# Fitting a minibinder to a Bacteroidota arylesterase

The starting design is a 63-residue, three-helix minibinder against an arylesterase from Bacteroidota. All structures and binding outcomes here are computational estimates, and none has been measured.

Target: MKNILFFGDSLTAGYGLLNVSLESLPALIQAKIMTDKLPYHVINAGVSGETSAGGLARIDLLLTKPVDVFVLELGANDILRGIPPQTTAANLQAIVNKVKARHPQAKLVLLGMELPQWIPGAFAGAFRAVFKQIAQANHMAFVPFLLEGVAGVAHLNLRDGLHPTAVGYQIIAGKVWPVIRPLLNEVDESWKS

Starting binder: DDDREENVRKFKAAVKAIFAKRDKDPDSDDPAVLREFSRDLRRAFRAYISSGGSFATALFRAQ

Co-folded model of the target and the binder:
């Protein structure tokens, strides 16, 4: 049995859902794994409100356990706090470095964020660039905009306007699964080579 | 309707002004700059949500 570690903020944790174990993004990916009969177990390590710095501070303990696929979803809270994008980039790179050092065979996935195009300027532009740069530099499988098709759609978000509904997460999972699925082995390859 | 459109317009204008101010020193990590940005953005979001808006899921993950 191999392990997929979902490491992120409220969008990973499933904040506000009635049944996180059935409706969160990690839970929906686990259901797809089970449907395809793949030997992977999904771990939800989301912490609502988490920044990249907060993530960096807590990742070491999580890496003491097996990690075969690492799914990184942080940065949205950094922008909400006005954190300089170069700080976010440095923290995300440090998290990735720790994963590579502890689990050098782990497949890496980045779930990216965007800001609406109507927000101009250097600060917004630098934030948008962080995710693509990290994914490219580390050869990560990449979802450029996790909330595409969900952001700004009233019935796909909770009343707080910030967090997806269960239906919203189904759309998100449909976007994430095609990126994760190719990384998963259907057969134990230990017999070969 | 017209009220919904006006609320979206006010929200976008507020967010643009907040980011324009942040652009004066986009690399700053000064805690006062960060607190002002976060406070102003939270106020803009609160005003928009109280008017029935759900626009800003990508910007406003306060939890």
């Amino acid at each position: 049995m191999k392990n997929i570690l979902f490491f992120g903020d409220s969008l990973t944790a499933g904040y506000g859902l009635l049944n996180v174990s059935l409706e969160s993004l990690p839970a929906l990916i686990q259901a797809k794994i089970m449907t395809d009969k793949l030997p992977y177990h999904v771990i939800n390590a989301g912490v609502s409100g988490e920044t990249s710095a907060g993530g960096l501070a807590r990742i070491d303990l999580l890496l003491t356990k097996p990690v075969d696929v690492f799914v990184l979803e942080l940065g949205a809270n950094d922008i909400l706090r006005g954190i300089p994008p170069q700080t976010t980039a440095a923290n995300l790179q440090a998290i990735v470095n720790k994963v590579k050092a502890r689990h050098p065979q782990a497949k890496l996935v980045l779930l990216g964020m965007e800001l609406p195009q109507w927000i101009p300027g250097a600060f917004a532009g630098a934030f948008r660039a962080v995710f693509k740069q990290i994914a490219q530099a580390n050869h990560m499988a990449f979802v450029p905009f996790l909330l595409e098709g969900v952001a700004g759609v009233a019935h796909l978000n909770l009343r707080d306007g910030l967090h997806p509904t269960a239906v919203g997460y189904q759309i998100i999972a449909g976007k994430v699964w095609p990126v994760i699925r190719p990384l998963l082995n259907e057969v134990d390859e230990s017999w070969k080579s | 309707d017209d009220d919904r459109e006006e609320n979206v317009r006010k929200f976008k204008a507020a967010v643009k002004a907040i980011f324009a101010k942040r652009d004066k020193d986009p690399d700053s990590d000064d805690p006062a700059v960060l607190r002002e940005f976060s406070r102003d953005l939270r106020r803009a979001f609160r005003a928009y949500i109280s008017s029935g808006g759900s626009f800003a899921t990508a910007l406003f993950r306060a939890q």

The binder's first helix lies along the target's W118, I119 and F123. Its second covers target residues L80 to I83 and reaches D160 to L162, while its third sits near L115, N157 and L162. Below, swapped residues always belong to the binder, and the residues they touch belong to the target.

Step 1. The swaps are F11W, V15L, R22Y and F55L. F11 grazes the target's W118, F55 rests on it, and V15 touches W118 and I119. R22 lies against F123 and hydrogen-bonds to the G82 backbone. The set is predicted to be strongly deleterious, so the start remains the running best. No reliable pose emerges to show why, though crowding near W118 or losing arginine's bond could contribute.

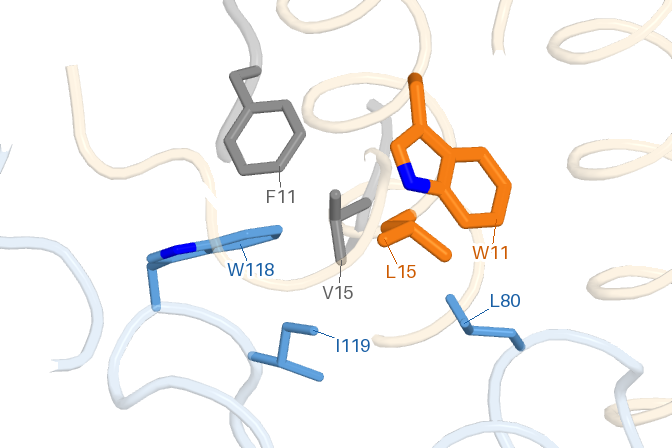
V15L and F11W near the target's L80, W118 and I119, with old side chains gray, new ones orange and target residues blue. In every panel, a dashed line is a polar contact in that particular model; the text counts only contacts that most of the models share.

Step 2. This step makes L34M, S54H, F55L and A56S. L34 covers the target's G82 and I83, S54 touches A154, F55 touches W118, and A56 skims G161 and L162. Together they are predicted to be beneficial, and all four enter the running best. The pose shifts: H54 hydrogen-bonds to the L158 backbone, S56 bonds to the backbones of G152 and G161, and L55 moves onto G161 and L162. M34 keeps leucine's contacts. Exposed loop backbone offers partners for polar side chains, which may explain the gain.

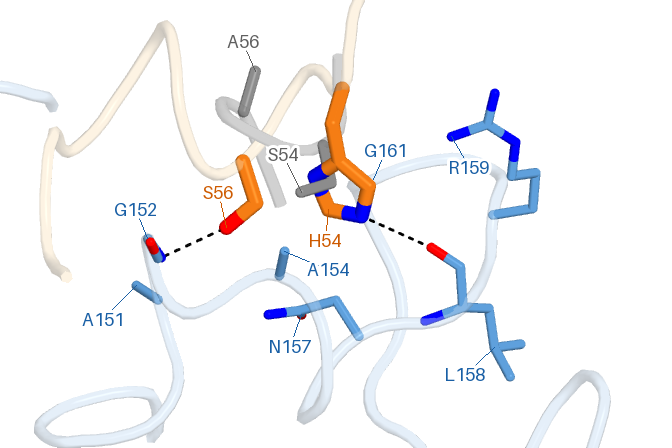
A56S and S54H beside the target's G152, A154, N157, L158 and G161.

Step 3. Next come K12S, K16F, A58L and F60W. Both lysines lie on the target's W118, A58 brushes it, and F60 now sits against P116, F145 and A151. The prediction is deleterious, and the swaps are dropped. W60 adds E114 and L115, but S12 and L58 hardly reach W118, and F16 trades it for P120. The binder's S56 also loses its bond to G152. Those losses may outweigh the larger ring's reach.

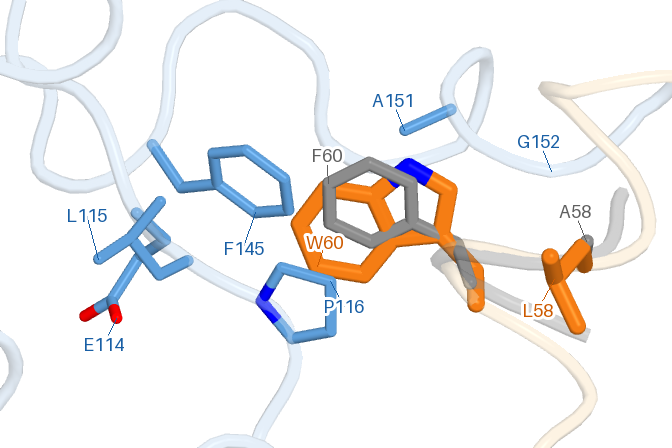
F60W and A58L, with the target's E114, L115, P116, F145 and A151.

Step 4. F19W, P26V, M34L and I49V go in together. F19 nestles among the target's I119, F123 and A124, P26 touches F123, M34 covers G82 and I83, and I49 grazes D160. This is predicted to be deleterious and is not kept. W19 gains I79 and L115 but leaves A124, V26 adds A122, L34 keeps the same partners, and V49 falls away. The binder's F37 slips off F123, perhaps displaced by the bulkier tryptophan.

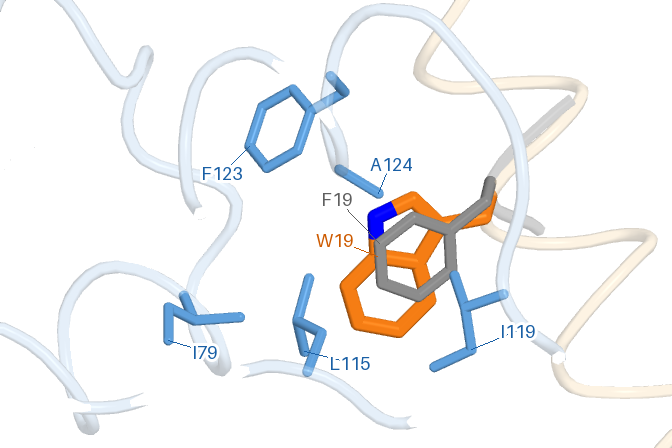
F19W among the target's I79, L115, I119, F123 and A124.

Step 5. Here the swaps are K16M, D30A, T57E and F60W. K16 touches the target's W118, D30 has no steady partner, T57 touches A154, and F60 meets P116, F145 and A151. The combination is predicted to be beneficial and becomes the running best. M16 spans W118 and P120, while W60 adds E114, L115 and G152. E57 stays on A154, A30 remains free, and the binder's H54 bonds to the A154 backbone. Broader nonpolar packing is a plausible cause, but F60W also appeared in step 3, so its companions matter.

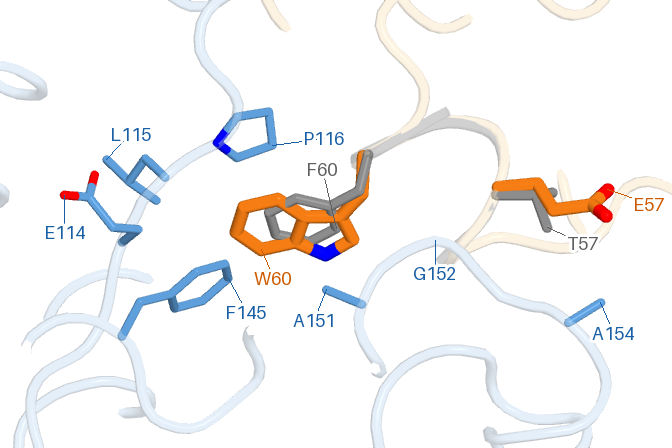
F60W and T57E beside the target's E114, L115, P116, F145, A151 and A154.

Step 6. This step combines K12Y, F37M, L55T and W60D. K12 rests on the target's W118, F37 on G82 and F123, L55 on L162, and W60 on the patch around P116 and F145. The predicted effect is severely deleterious, and nothing carries forward. There is no trustworthy pose, but putting a small, charged aspartate on a mostly nonpolar patch is a likely cost.

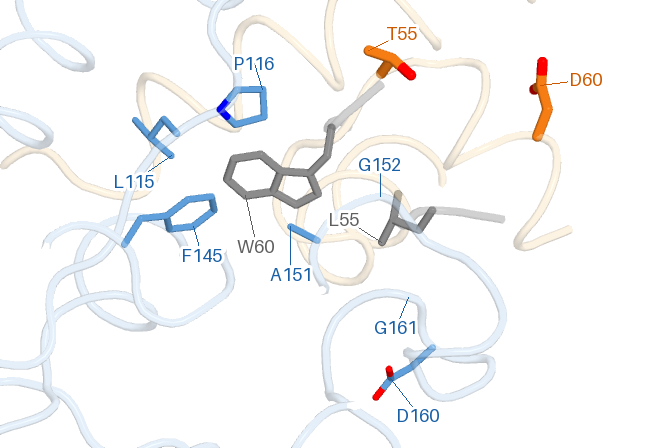
W60D and L55T overlaid on the earlier pose, near the target's P116, F145, A151 and G161.

Step 7. Now come F11M, V15W, M16L and S38G. F11 skims the target's W118, V15 contacts W118 and I119, M16 contacts W118 and P120, and S38 touches R81. These are predicted to be strongly deleterious and are discarded. W15 and L16 keep the same partners, M11 loses touch, and G38 only brushes L80 and R81. The contacts hardly explain so large a drop. Tryptophan may be too big here, and glycine tends to weaken helices.

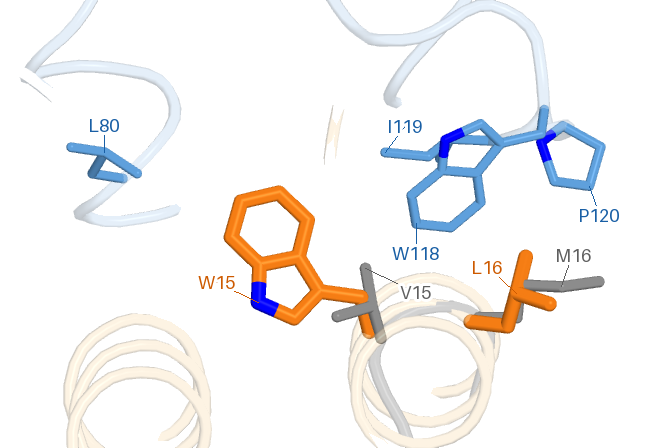
V15W and M16L beside the target's L80, W118, I119 and P120.

Step 8. The swaps are D2E, K12R, M16I and D29S. D2 has no steady contact, K12 and M16 flank the target's W118, M16 also meets P120, and D29 touches P84. The result is predicted to be neutral, leaving the running best unchanged. Each replacement keeps its predecessor's contacts. Arginine, like lysine, can lay a long chain across a ring, and isoleucine is nonpolar like methionine.

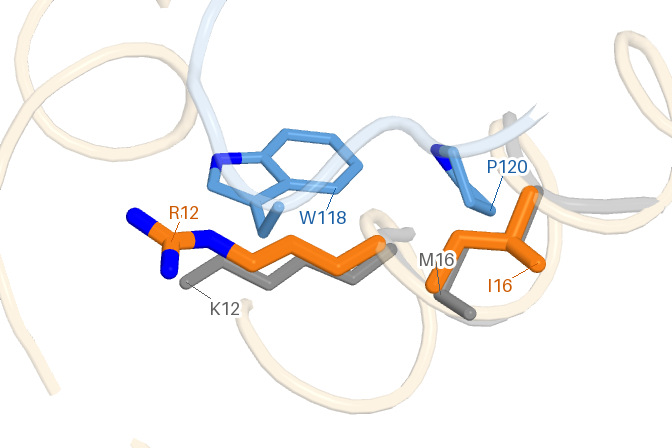
M16I and K12R at the target's W118 and P120.

Step 9. This step brings D23W, S38R, L59P and W60F. D23 hydrogen-bonds to the target's A122 and F123 backbones, and S38 touches R81. L59 rests on P116 and bonds to W118 through its own backbone, while W60 covers the F145 patch. The set is predicted to be heavily deleterious and is set aside. W23 and P59 lose those hydrogen bonds, R38 puts positive charge beside R81, and F60 leaves F145 and A151. Any of these could hurt, and proline also lacks a backbone NH to donate.

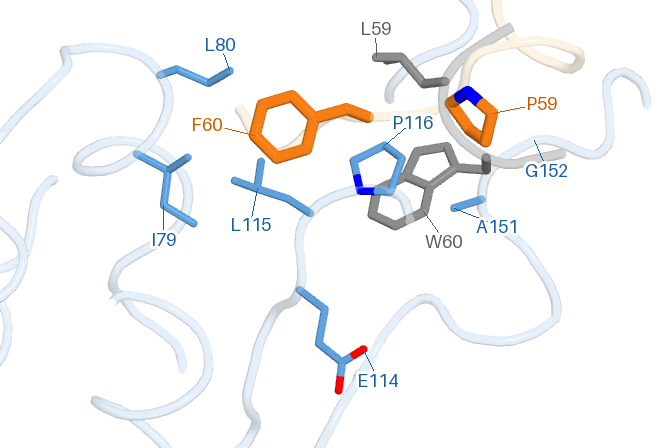
W60F and L59P, with the old binder overlaid on the new pose, near the target's L80, L115, P116 and G152.

Step 10. F19Y, F37Y, F45H and L59R are tried together. F19 and F37 both meet the target's F123, F45 lies on L80, and L59 on P116. The prediction is strongly deleterious, so the running best stands. No dependable pose results. All four swaps add polar groups at nonpolar contacts, where shedding water may be costly.

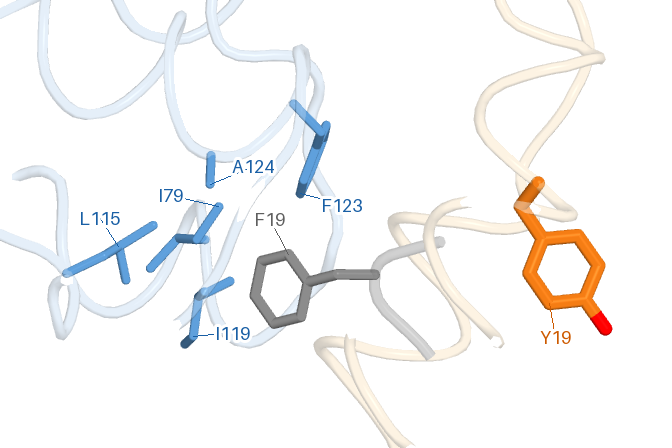
F19Y overlaid on the earlier pose, among the target's I79, L115, I119, F123 and A124.

Step 11. Next are K12Q, R22Q, L59V and R61S. K12 touches the target's W118, R22 bonds to the G82 backbone, L59 meets P116 and W118, and R61 grazes G152. They are predicted to be deleterious and go no further. Q12 and V59 preserve their contacts, and S61 brushes W118. The shorter Q22 still touches F123 but loses the G82 bond, and the binder's S56 loses a bond to N157. Those missing bonds may account for the decline.

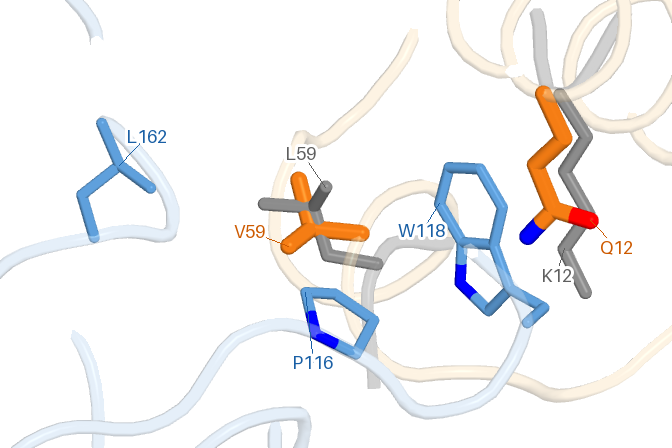
L59V and K12Q near the target's P116, W118 and L162.

Step 12. The swaps are M16I, A30D, I49R and H54Q. M16 spans the target's W118 and P120, A30 is free, I49 skims D160, and H54 bonds to the A154 backbone. The predicted effect is neutral, and none is adopted. I16 and D30 change no contacts. R49 gains a hydrogen bond to the D160 backbone, while Q54 touches A154 without bonding, so gain and loss may cancel.

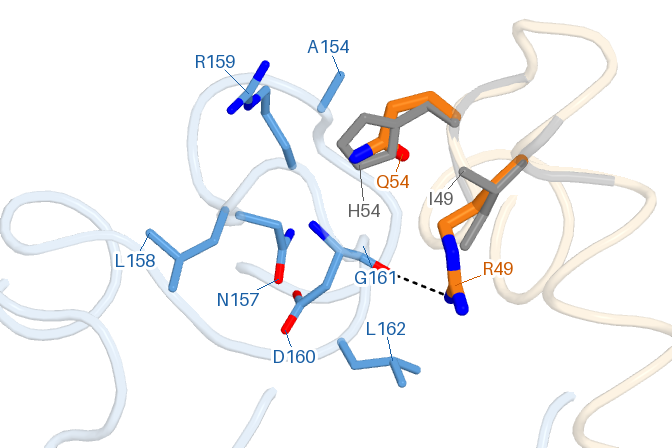
H54Q and I49R along the target's A154 and N157 to L162.

Step 13. This step makes M16K, M34A, S56A and E57M. M16 touches the target's W118 and P120, M34 covers G82 and I83, S56 bonds to N157 and the G152 backbone, and E57 touches A154. The group is predicted to be deleterious and is not retained. K16 gives up P120, A34 loses I83, and A56 has no hydroxyl for either bond, though M57 stays on A154. Thinner packing and lost bonds probably both contribute.

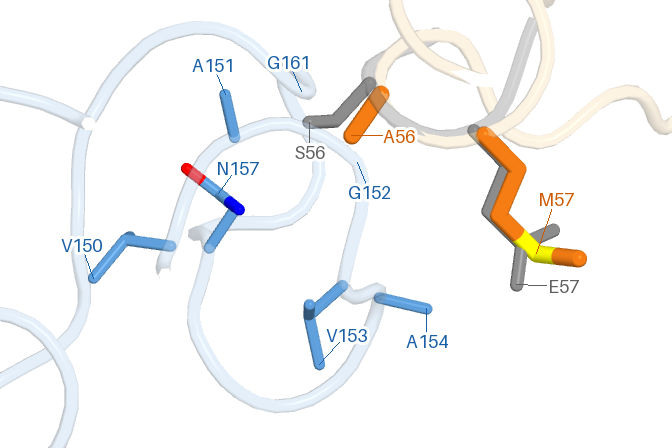
S56A and E57M beside the target's G152, A154, N157 and G161.

Step 14. Here come V15I, L41I, F45L and S56T. V15 touches the target's W118 and I119, L41 and F45 lie on L80, and S56 bonds to G152 and N157. The swaps are predicted to be neutral, so the running best holds. I15 keeps its partners, I41 barely reaches L80, and L45 leaves it. T56 retains only the G152 bond, which suggests that this bond matters more than the one to N157.

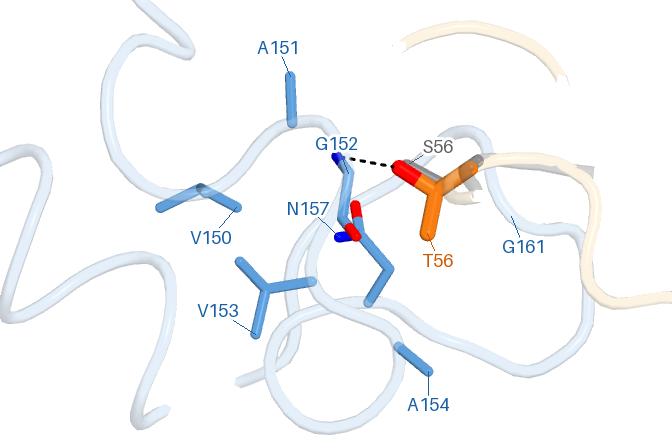
S56T beside the target's G152, N157 and G161.

Step 15. The swaps are R22M, I49F, L55F and L59I. R22 bonds to the target's G82 backbone, I49 grazes D160, L55 touches L162, and L59 meets P116 and W118. They are predicted to be markedly deleterious and are left out. M22 cannot form the G82 bond, and I59 loses P116. F55 adds G161, while F49 still only skims D160. The binder's P26, D29 and F45 also lose contacts, suggesting a wider loosening.

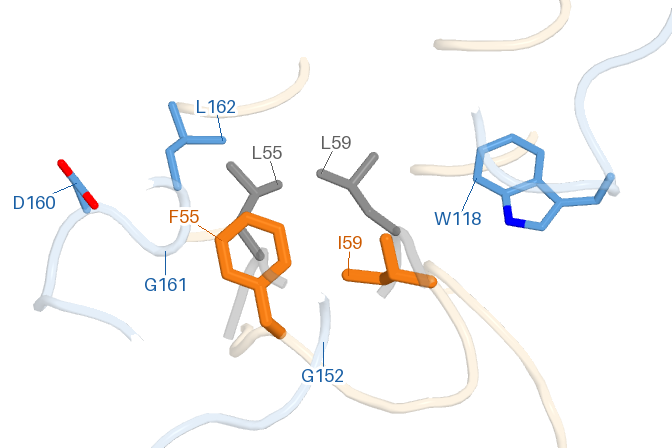
L55F and L59I, with the old binder overlaid on the new pose, near the target's W118, G161 and L162.

The overall best is the step 5 design, carrying K16M, D30A, L34M, S54H, F55L, A56S, T57E and F60W. It is predicted to bind far better than the start, with a confidently modelled interface.

Final binder: DDDREENVRKFKAAVMAIFAKRDKDPDSDAPAVMREFSRDLRRAFRAYISSGGHLSEALWRAQ

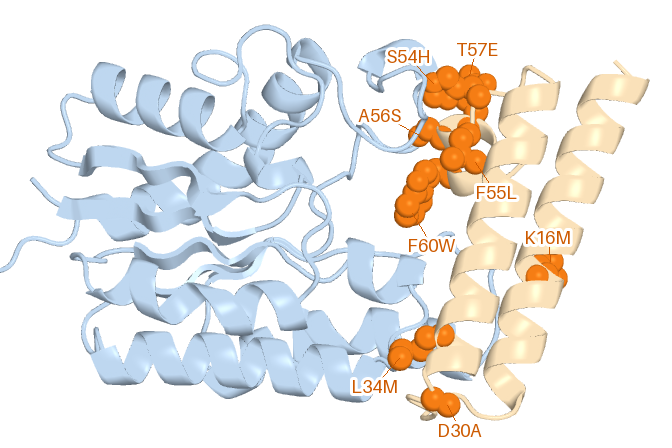
The final complex, with the target pale blue, the binder pale orange and side chains that differ from the start as orange spheres.

Because swaps came in groups, lessons about single positions are inferences. The predictions favor nonpolar packing on the binder: valine or isoleucine at 15 and methionine or isoleucine at 16 against the target's W118, phenylalanines at 19 and 37 around F123, leucine at 59 on P116, and tryptophan at 60 across L115, F145 and A151.

They also favor side chains that bond to the target's backbone: arginine at binder position 22 for G82, aspartate at 23 for A122 and F123, and serine or threonine at 56 for G152. They weigh against extra bulk at 15 or 19, polar groups in the nonpolar patches, proline at 59, and positive charge facing the target's R81.